The target is a MaoC-like domain-containing protein from Chloroflexota, possibly a single domain of a longer chain.

Target sequence: MPAVIKNIRQDNINLYAKASGDFNPIHIDADYARKTPLGGTVAHGMLILACVSQMMTSAFGRDWLSGGKLNVRFRAPARPGDVITVSGSIRHIEKGDGHQMVDCDVLCSNQNDEPVITGDAKVKVGDNENRS

Starting design, a 92-residue minibinder: RYDGEIEIDFSDGDGVRVFVTLVDDDGEKLSLYFKIRKEDFSPSEPFEDLVEEALEEVRRKVKDKRLRERFERIVRELVYFFQKTLDGAELV

Predicted structure:
């Protein structure tokens, strides 16, 4: 599966806060965030998770949106200036009645190869013979 | 710092099932489940109405104020995330 690479910028984080309504100052207030143990602002977790979904949509299209499952754990925050690489690999394919379940490992890592998100994804693929 | 787990299931017909698990300061896990119909993510649907059922569930099940506030924020992030994902929209 093709990797997705995203540069995390504070203006992206600010836009996500406005759109989602999550205005936790840890995301948007640099003075506040600098005084916390995190030492600076961090991206919303779901902003980074959206990059995983983007990769899955690019790889599987409609099958992801109609038959996908995603199970993830957040391992570390992403920060302004980070470069997030989203990658995935097919672990195995299970055959079913007229379809296949594709089981993938998914990973978001930063520029230091530190995990930000780890998990797995499953996609039901196969009997889409009447596709458009 | 963030010690959470999220499971998202798009395969439930015309809905999305979500399980969110958080760990409080005492190490106790709390999981919430909710389902959102895919049609509810249209641009014509008010954002706050979309999240209200899940917010009510959080307020009912979660006694610790800090953990409750964390779940409420995550719910808002998730609703917007689903809206963008189901519309096929690009990242913000």
């Amino acid at each position: 599966m093709p990797a997705v690479i995203k540069n995390i910028r504070q203006d992206n984080i600010n836009l996500y806060a406005k759109a989602s309504g999550d205005f936790n100052p840890i995301h948007i207030d640099a003075d506040y965030a600098r005084k916390t143990p995190l030492g600076g602002t961090v991206a919303h977790g779901m902003l980074i998770l959206a990059c995983v979904s983007q990769m899955m949509t690019s790889a599987f299209g409609r099958d992801w949106l109609s038959g996908g499952k995603l199970n993830v754990r957040f391992r570390a925050p992403a920060r302004p200036g980070d470069v997030i690489t989203v990658s995935g690999s097919i672990r195995h394919i299970e055959k079913g009645d007229g379809h296949q379940m594709v089981d993938c490992d998914v990973l978001c890592s930063n520029q230091n190869d530190e995990p930000v998100i780890t998990g797995d994804a499953k996609v039901k693929v196969g009997d889409n013979e009447n596709r458009s | 710092r963030y010690d959470g787990e999220i499971e998202i299931d798009f395969s439930d017909g015309d809905g999305v099932r979500v399980f969110v698990t958080l760990v409080d300061d005492d190490g106790e896990k709390l999981s919430l489940y909710f389902k959102i119909r895919k049609e509810d993510f249209s641009p014509s649907e008010p954002f706050e109405d979309l999240v209200e059922e899940a917010l009510e569930e959080v307020r009912r099940k979660v006694k610790d104020k800090r953990l409750r506030e964390r779940f409420e924020r995550i719910v808002r992030e998730l609703v917007y995330f689903f809206q963008k994902t189901l519309d096929g929209a690009e990242l913000v």

The site combines a strand, Gly68 to Phe74, with a neighbouring surface of helices and loops that includes Tyr16, Ser20 and Met46. The starting binder paired its first strand with that target strand and laid its second helix against the adjoining surface. All structures and outcomes here were computed, with each predicted complex judged at its interface, and none was measured.

## Step 1

D9Q/Y80F changed binder Asp9, which rested against target Lys69, and binder Tyr80, which met target Tyr16, Ala19 and Ser20. Predicted binding was far weaker than for the starting design. The variant could not be placed reliably, leaving the cause unresolved.

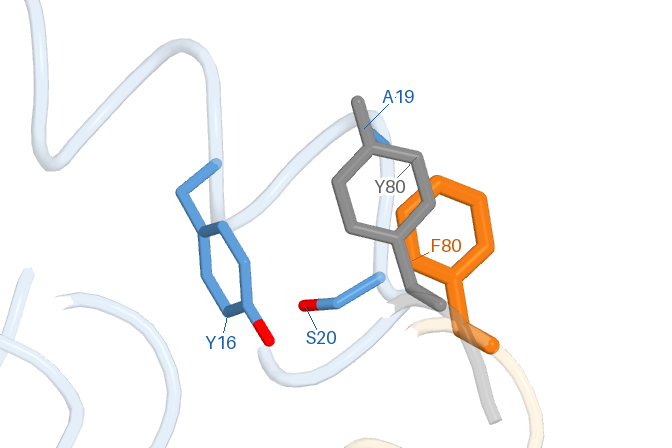
Y80F beside target Tyr16, Ala19 and Ser20, with the old side chain gray, the new one orange and target residues blue. The close-ups each come from a single predicted structure, whose polar contacts are dashed; the discussion ignores those that don't recur across predictions.

## Step 2

I8S replaced binder Ile8, whose backbone hydrogen-bonded to target Leu70. The variant was predicted to bind much more weakly, and its position was uncertain. Serine can make the same backbone bond, so isoleucine's hydrophobic bulk probably helped hold the strand in place.

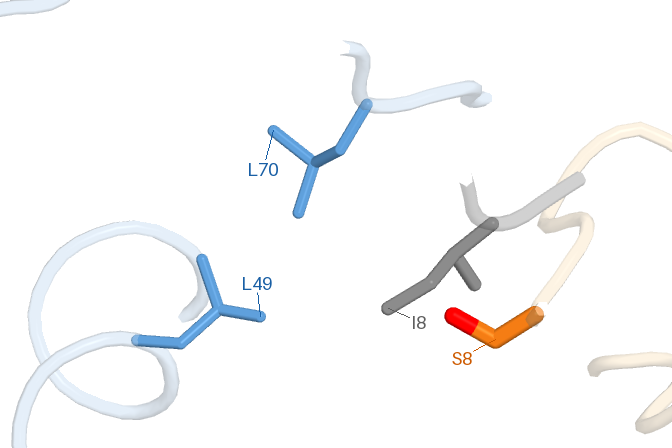
I8S near target Leu49 and Leu70.

## Step 3

I6L/R76V altered binder Ile6, which touched target Met46 and Phe74 and paired with Val72, and binder Arg76, which grazed target Ser20 and Gly21. Predicted binding fell sharply, with no dependable arrangement of the complex. Leucine lacks the beta branching that suits strands, though valine in the helix could also have contributed.

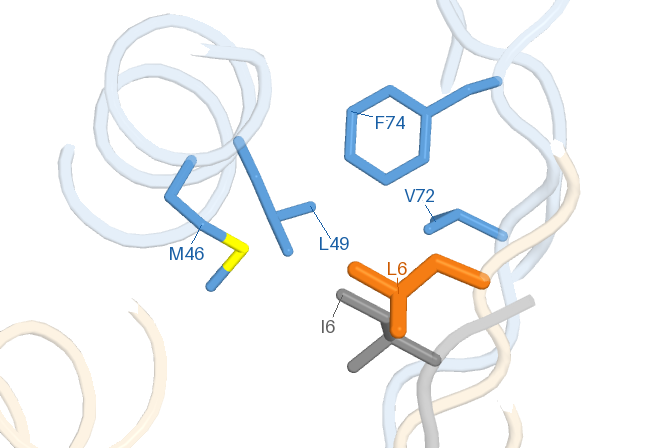
I6L near target Met46, Leu49, Val72 and Phe74.

## Step 4

D9Q/R76N changed binder Asp9, beside target Lys69, and Arg76, at the edge of target Ser20 and Gly21. Predicted binding was weaker, and the placement was again doubtful. Both variants carrying D9Q lost ground, perhaps by removing a negative charge near the lysine, but neither isolated it.

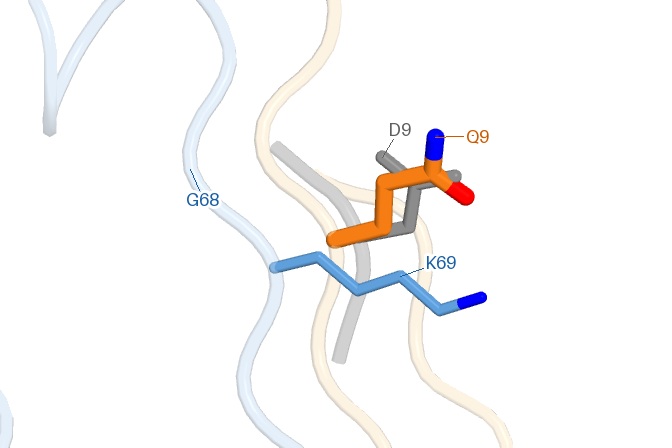
D9Q beside target Gly68 and Lys69.

## Step 5

R1I/R76I replaced binder Arg1, which lay against target Leu38, and the lightly engaged Arg76. Predicted binding was essentially unchanged, and the starting design was retained. Binder Ile1 brushed target Phe74, while Ile76 skimmed target Ser20, Gly21 and Asp22. Neither arginine appeared essential.

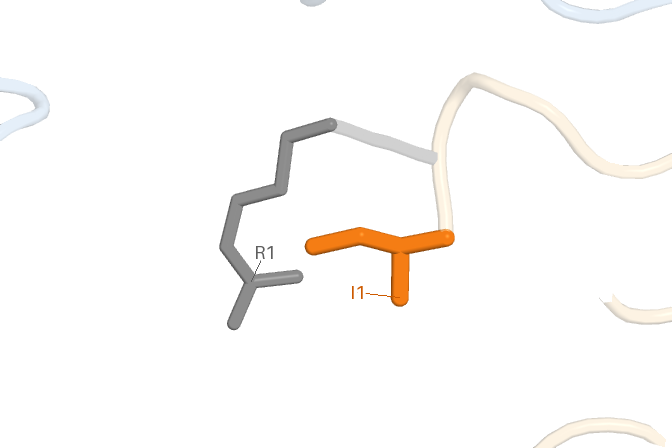
R1I, with the old binder laid onto the new pose and no target residue close enough to draw.

## Step 6

Y80A trimmed binder Tyr80, which contacted target Tyr16, Ala19 and Ser20. This variant was predicted to bind more tightly and became the best design so far. Alanine still met Tyr16 and Ser20. Binder Phe81 gained a backbone hydrogen bond to target Tyr16, and binder Val92 gained one to target Lys6. A small, helix-favoring residue probably let the helix seat better.

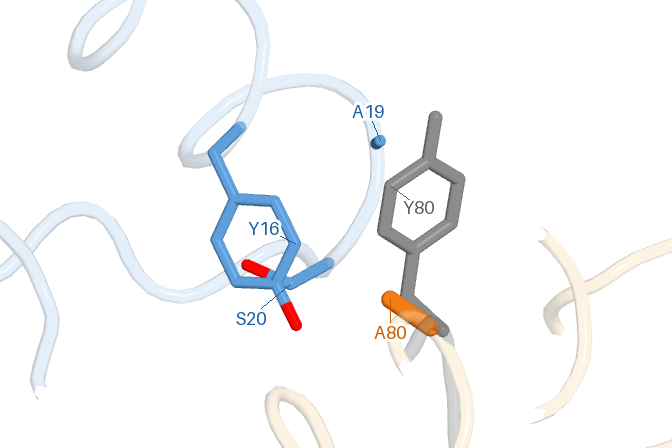
Y80A facing target Tyr16, Ala19 and Ser20.

## Step 7

T85R lengthened binder Thr85, which only just reached target Ser53 and Leu65. Predicted binding weakened relative to the Y80A design. Arginine leaned on Leu65 and hydrogen-bonded to its backbone, but binder Glu90, Leu91 and Val92 lost contacts with target Gln54, Leu47 and Ile8, respectively. The long side chain may have shifted the binder's tail, costing more than its new bond supplied.

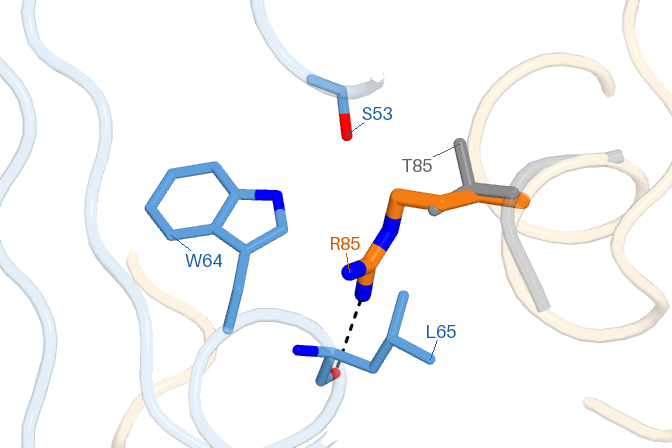
T85R near target Ser53, Trp64 and Leu65.

## Step 8

I8Q put glutamine in place of binder Ile8, the backbone partner of target Leu70. The result was far weaker predicted binding and no trustworthy pose. With small and larger polar residues both faring poorly, this position seemed to need hydrophobic character.

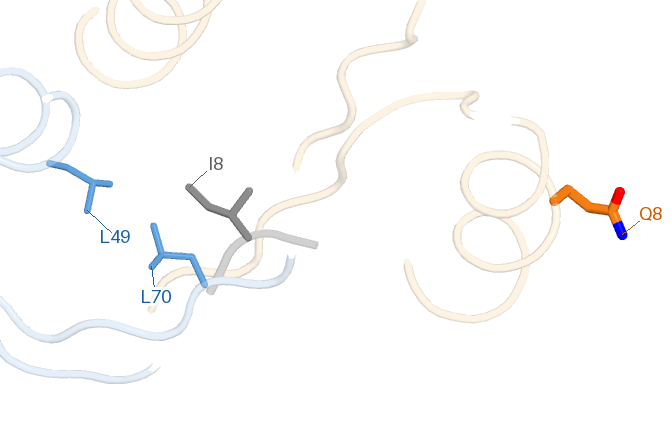
I8Q near target Leu49 and Leu70, with the variant laid onto the earlier design's pose.

## Step 9

R76S/E77R changed binder Arg76, then touching target Gly21, and binder Glu77. The glutamate sat among target Tyr16, Asp22, His44 and Met46, with hydrogen bonds to Tyr16 and the Met46 backbone. Predicted binding dropped steeply, and no reliable complex emerged. Although Glu77 lay near the like-charged Asp22, its acceptor oxygens may have mattered more than that repulsion, and arginine could not replace them.

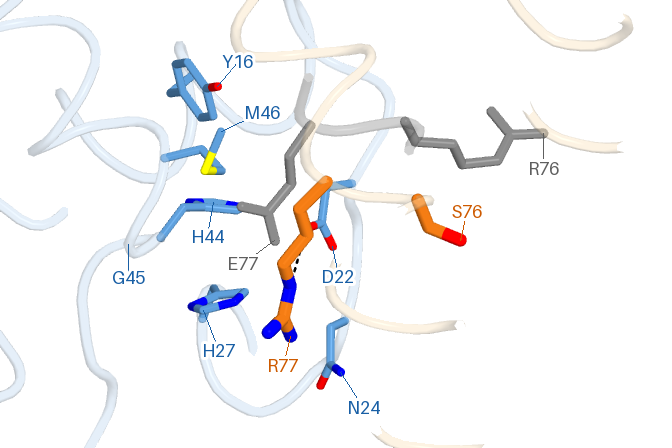
E77R/R76S near target Tyr16, Asp22, His44 and Met46.

## Step 10

Y2N/E7L replaced binder Tyr2, which lay on target Phe74, and binder Glu7, which formed a salt bridge with target Lys69. The pair was predicted to bind more weakly. Binder Asn2 only brushed target Phe74 and Arg75, while Leu7 touched target Lys69 and Asn71 without a charge to offer. Losing the aromatic contact, the salt bridge or both could explain the decline.

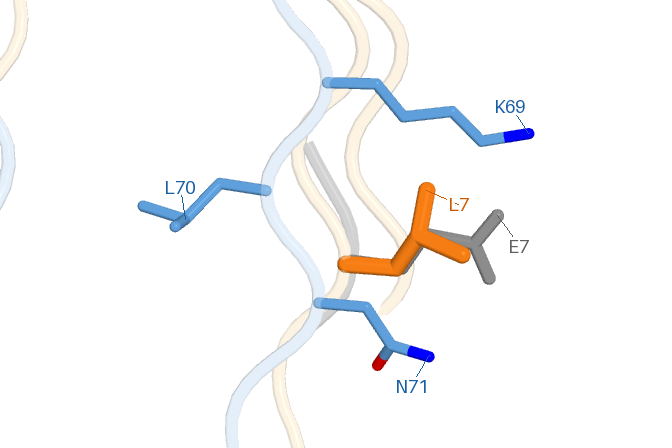
E7L beside target Lys69, Leu70 and Asn71.

## Step 11

E77D/F81L shortened binder Glu77, hydrogen-bonded to the target Met46 backbone, and binder Phe81, which covered target Leu49, Ala50 and Ser53. Predicted binding was much weaker, with the binder's location uncertain. Aspartate may have fallen short of the backbone, or leucine may have underfilled the largely hydrophobic patch.

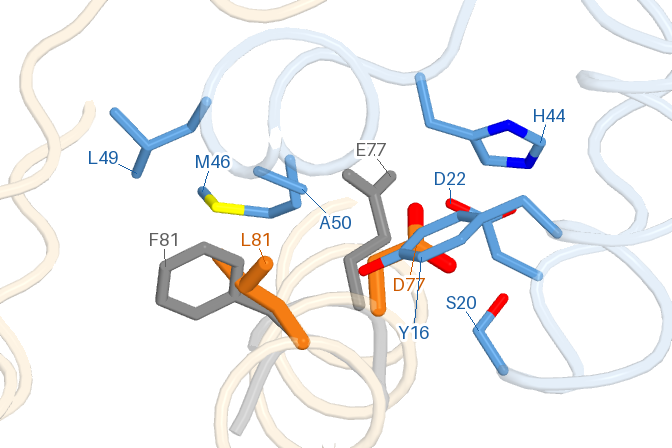
E77D/F81L near target Tyr16, Met46, Leu49 and Ala50, with the variant laid onto the earlier design's pose.

## Step 12

I6V/F47T reduced binder Ile6, against target Met46 and Phe74, and binder Phe47, against target Ser20. Weaker binding was predicted. Val6 kept isoleucine's contacts, but Thr47 made no consistent contact, and the binder's tail lost its hold on target Lys6 and Leu47. This pointed toward the missing phenylalanine ring, without clearing the valine.

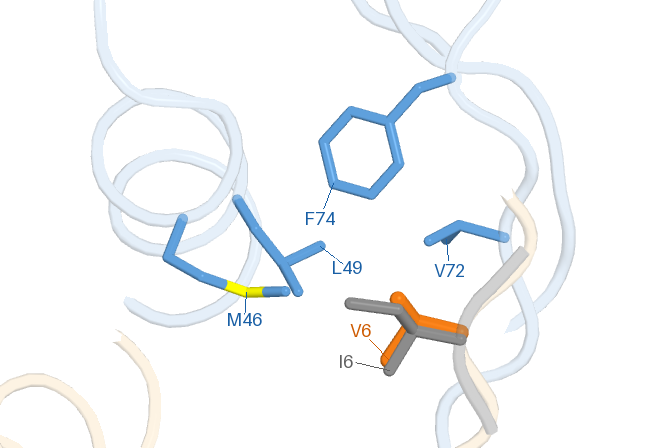
I6V near target Met46, Leu49, Val72 and Phe74.

## Step 13

E5Q/R73S neutralized binder Glu5, salt-bridged to target Arg73, and the binder's own Arg73, which touched target Asp22. The variant was predicted to bind more weakly. Binder Gln5 hydrogen-bonded to target Asn71 and Arg73, while binder Ser73 scarcely reached Asp22. These neutral contacts apparently did not make up for the loss of complementary charges.

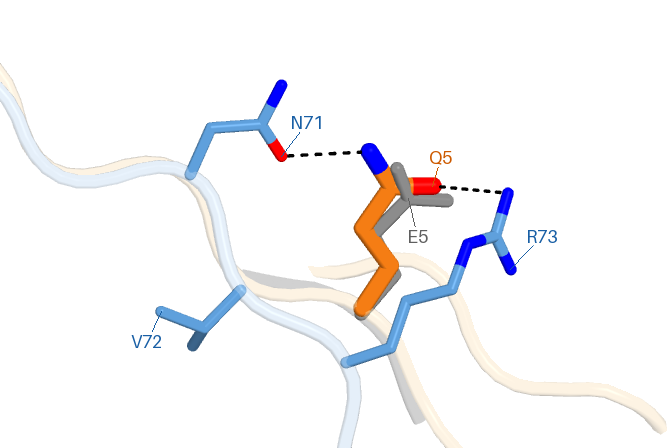
E5Q beside target Asn71, Val72 and Arg73.

## Step 14

D9E/E77D lengthened binder Asp9, beside target Lys69, and shortened binder Glu77, hydrogen-bonded to target Met46. Predicted binding declined greatly, and the pose was unreliable. Both charges were preserved, suggesting that geometry mattered, although E77D again came with a second substitution.

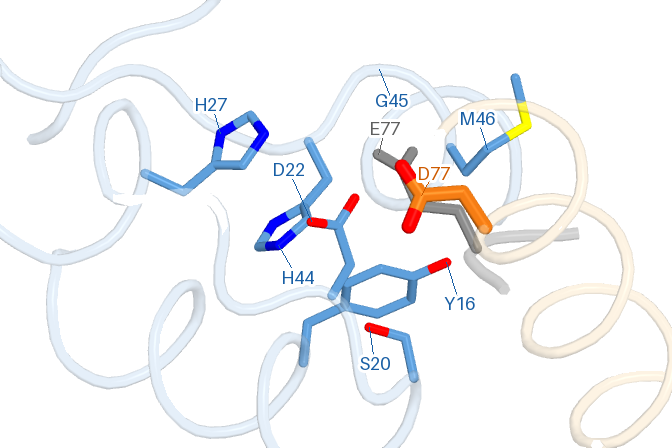
E77D near target Tyr16, Asp22, His44 and Met46.

## Step 15

Y2F/V92L altered binder Tyr2, on target Phe74, and binder Val92, nestled among target Lys6, Ile8, Asn12, Leu47 and Cys51. Predicted binding stayed about level, so the Y80A design remained the best so far. Binder Phe2 touched Phe74 only lightly, while Leu92 kept all of valine's contacts. That pocket seemed to accept either aliphatic residue.

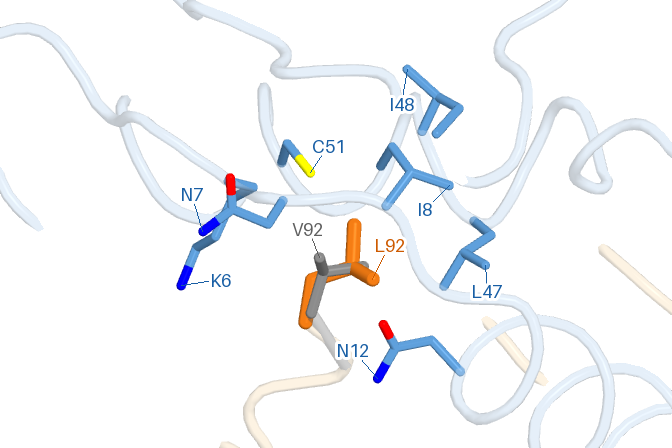
V92L among target Lys6, Ile8, Asn12, Leu47 and Cys51.

## Step 16

I8A/E77N changed binder Ile8, paired with target Leu70, and binder Glu77, set between target Tyr16 and Met46. The variant was predicted to bind far more weakly and had no well-supported placement. Every earlier substitution at either position had accompanied a large decline, so both may have contributed.

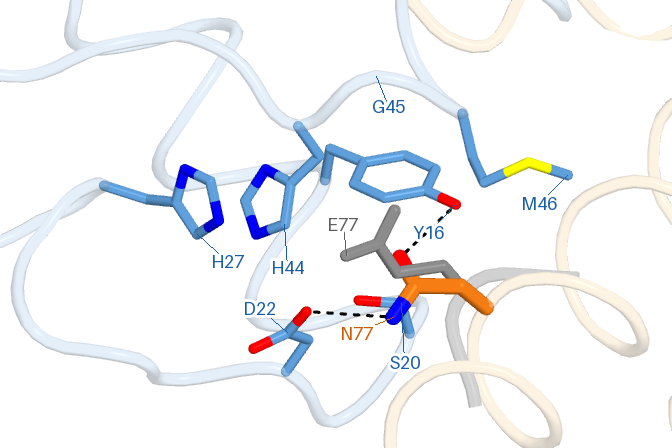
E77N near target Tyr16, Asp22, His44 and Met46.

## Step 17

L78V/T85V placed valines at binder Leu78, which touched target Met46, and Thr85, which grazed target Ser53 and Leu65. Predicted binding was stronger, and both substitutions were carried forward. The valines kept the same contacts, so the local interface did not explain the gain. Elsewhere, binder Tyr2 reached target Ala76 and Pro77, and binder Ser11 paired with the target Gly68 backbone, perhaps reflecting a subtle repositioning.

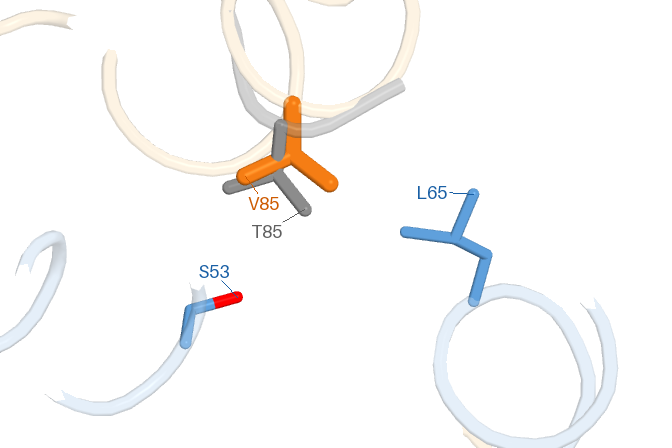
T85V near target Ser53 and Leu65.

## Step 18

F10W/V23T changed binder Phe10, which touched target Trp64, Leu65 and Gly68, and binder Val23, which had no regular target contact. The variant was predicted to bind more tightly and became the best design so far. Trp10 kept the backbone bond to Gly68, spread across target Trp64 and Gly67 through Leu70, and hydrogen-bonded to the Trp64 and Leu65 backbones. Thr23 stayed out of the interface. The larger ring and its NH donor were the likely source of the gain, though they were not tested alone.

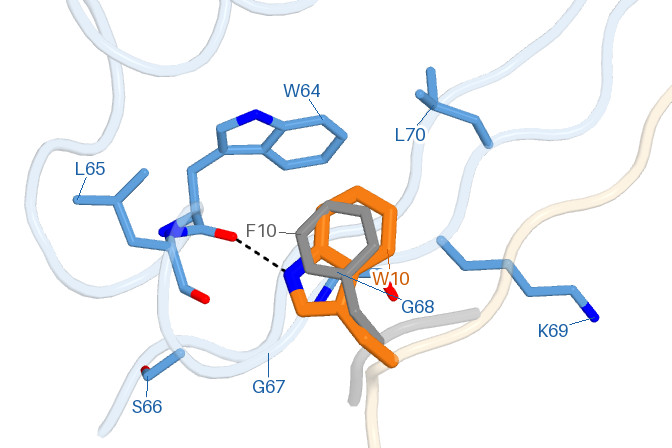
F10W beside the target stretch from Trp64 to Leu70.

## Step 19

G4R/W10F replaced binder Gly4, the backbone partner of target Phe74, and reverted binder Trp10, which lay across target Trp64 and Gly67 through Leu70. Predicted binding was weaker. Binder Arg4 kept the pairing and added contact with Phe74, but Phe10 lost the hydrogen bonds to Trp64 and Leu65 and covered fewer residues. This supported a role for tryptophan, although G4R may have had its own cost.

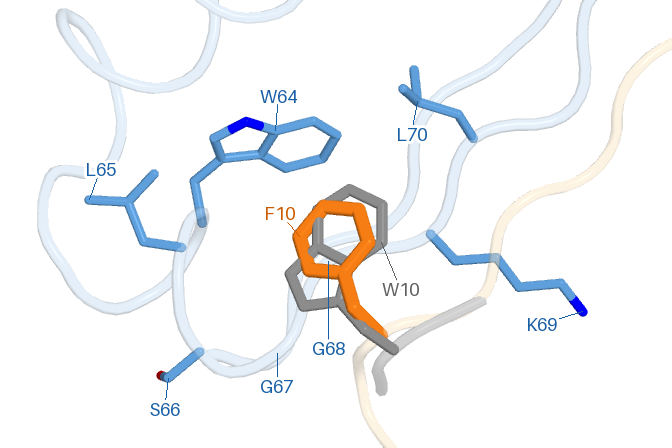
W10F beside the target stretch from Trp64 to Leu70.

## What the target wants

The best design overall came from step 18 and carried F10W/V23T/L78V/Y80A/T85V. It was predicted to bind far more tightly than the start, with a confidently modelled interface.

Final sequence: RYDGEIEIDWSDGDGVRVFVTLTDDDGEKLSLYFKIRKEDFSPSEPFEDLVEEALEEVRRKVKDKRLRERFERIVREVVAFFQKVLDGAELV

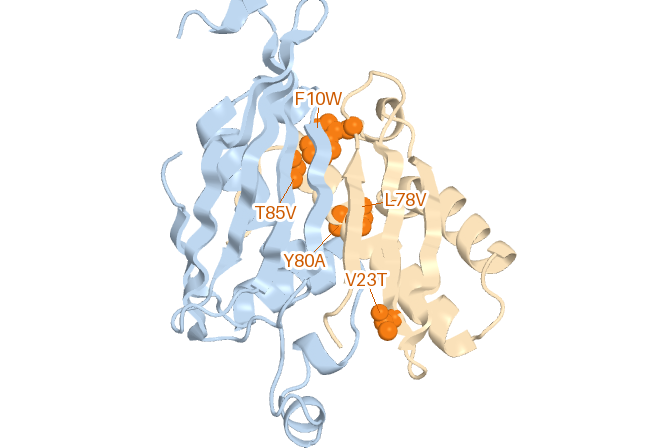
The final complex, with the target pale blue, the binder pale orange and side chains that differ from the start as orange spheres.

The predictions favor a binder strand paired with target Gly68, Leu70, Val72 and Phe74, with hydrophobic, beta-branched residues at binder positions 6 and especially 8. They favor acidic residues at 5, 7 and 9, facing target Arg73 and Lys69, and a large aromatic hydrogen-bond donor at 10. Aromatic residues at binder positions 2 and 47 also seem worth keeping.

On the binder's second helix, they favor arginine at 73 near target Asp22, glutamate at 77 reaching the target Met46 backbone, a small residue at 80, phenylalanine at 81, and compact hydrophobic residues at 78 and 85. An aliphatic residue at 92 suits the pocket by target Leu47 and Cys51.

The clearest things to avoid are polar residues at 8, tyrosine's bulk at 80 and arginine at 85, each tested alone. Replacing Glu77 also looks costly, though that evidence, like the support for most other preferences here, came from paired substitutions.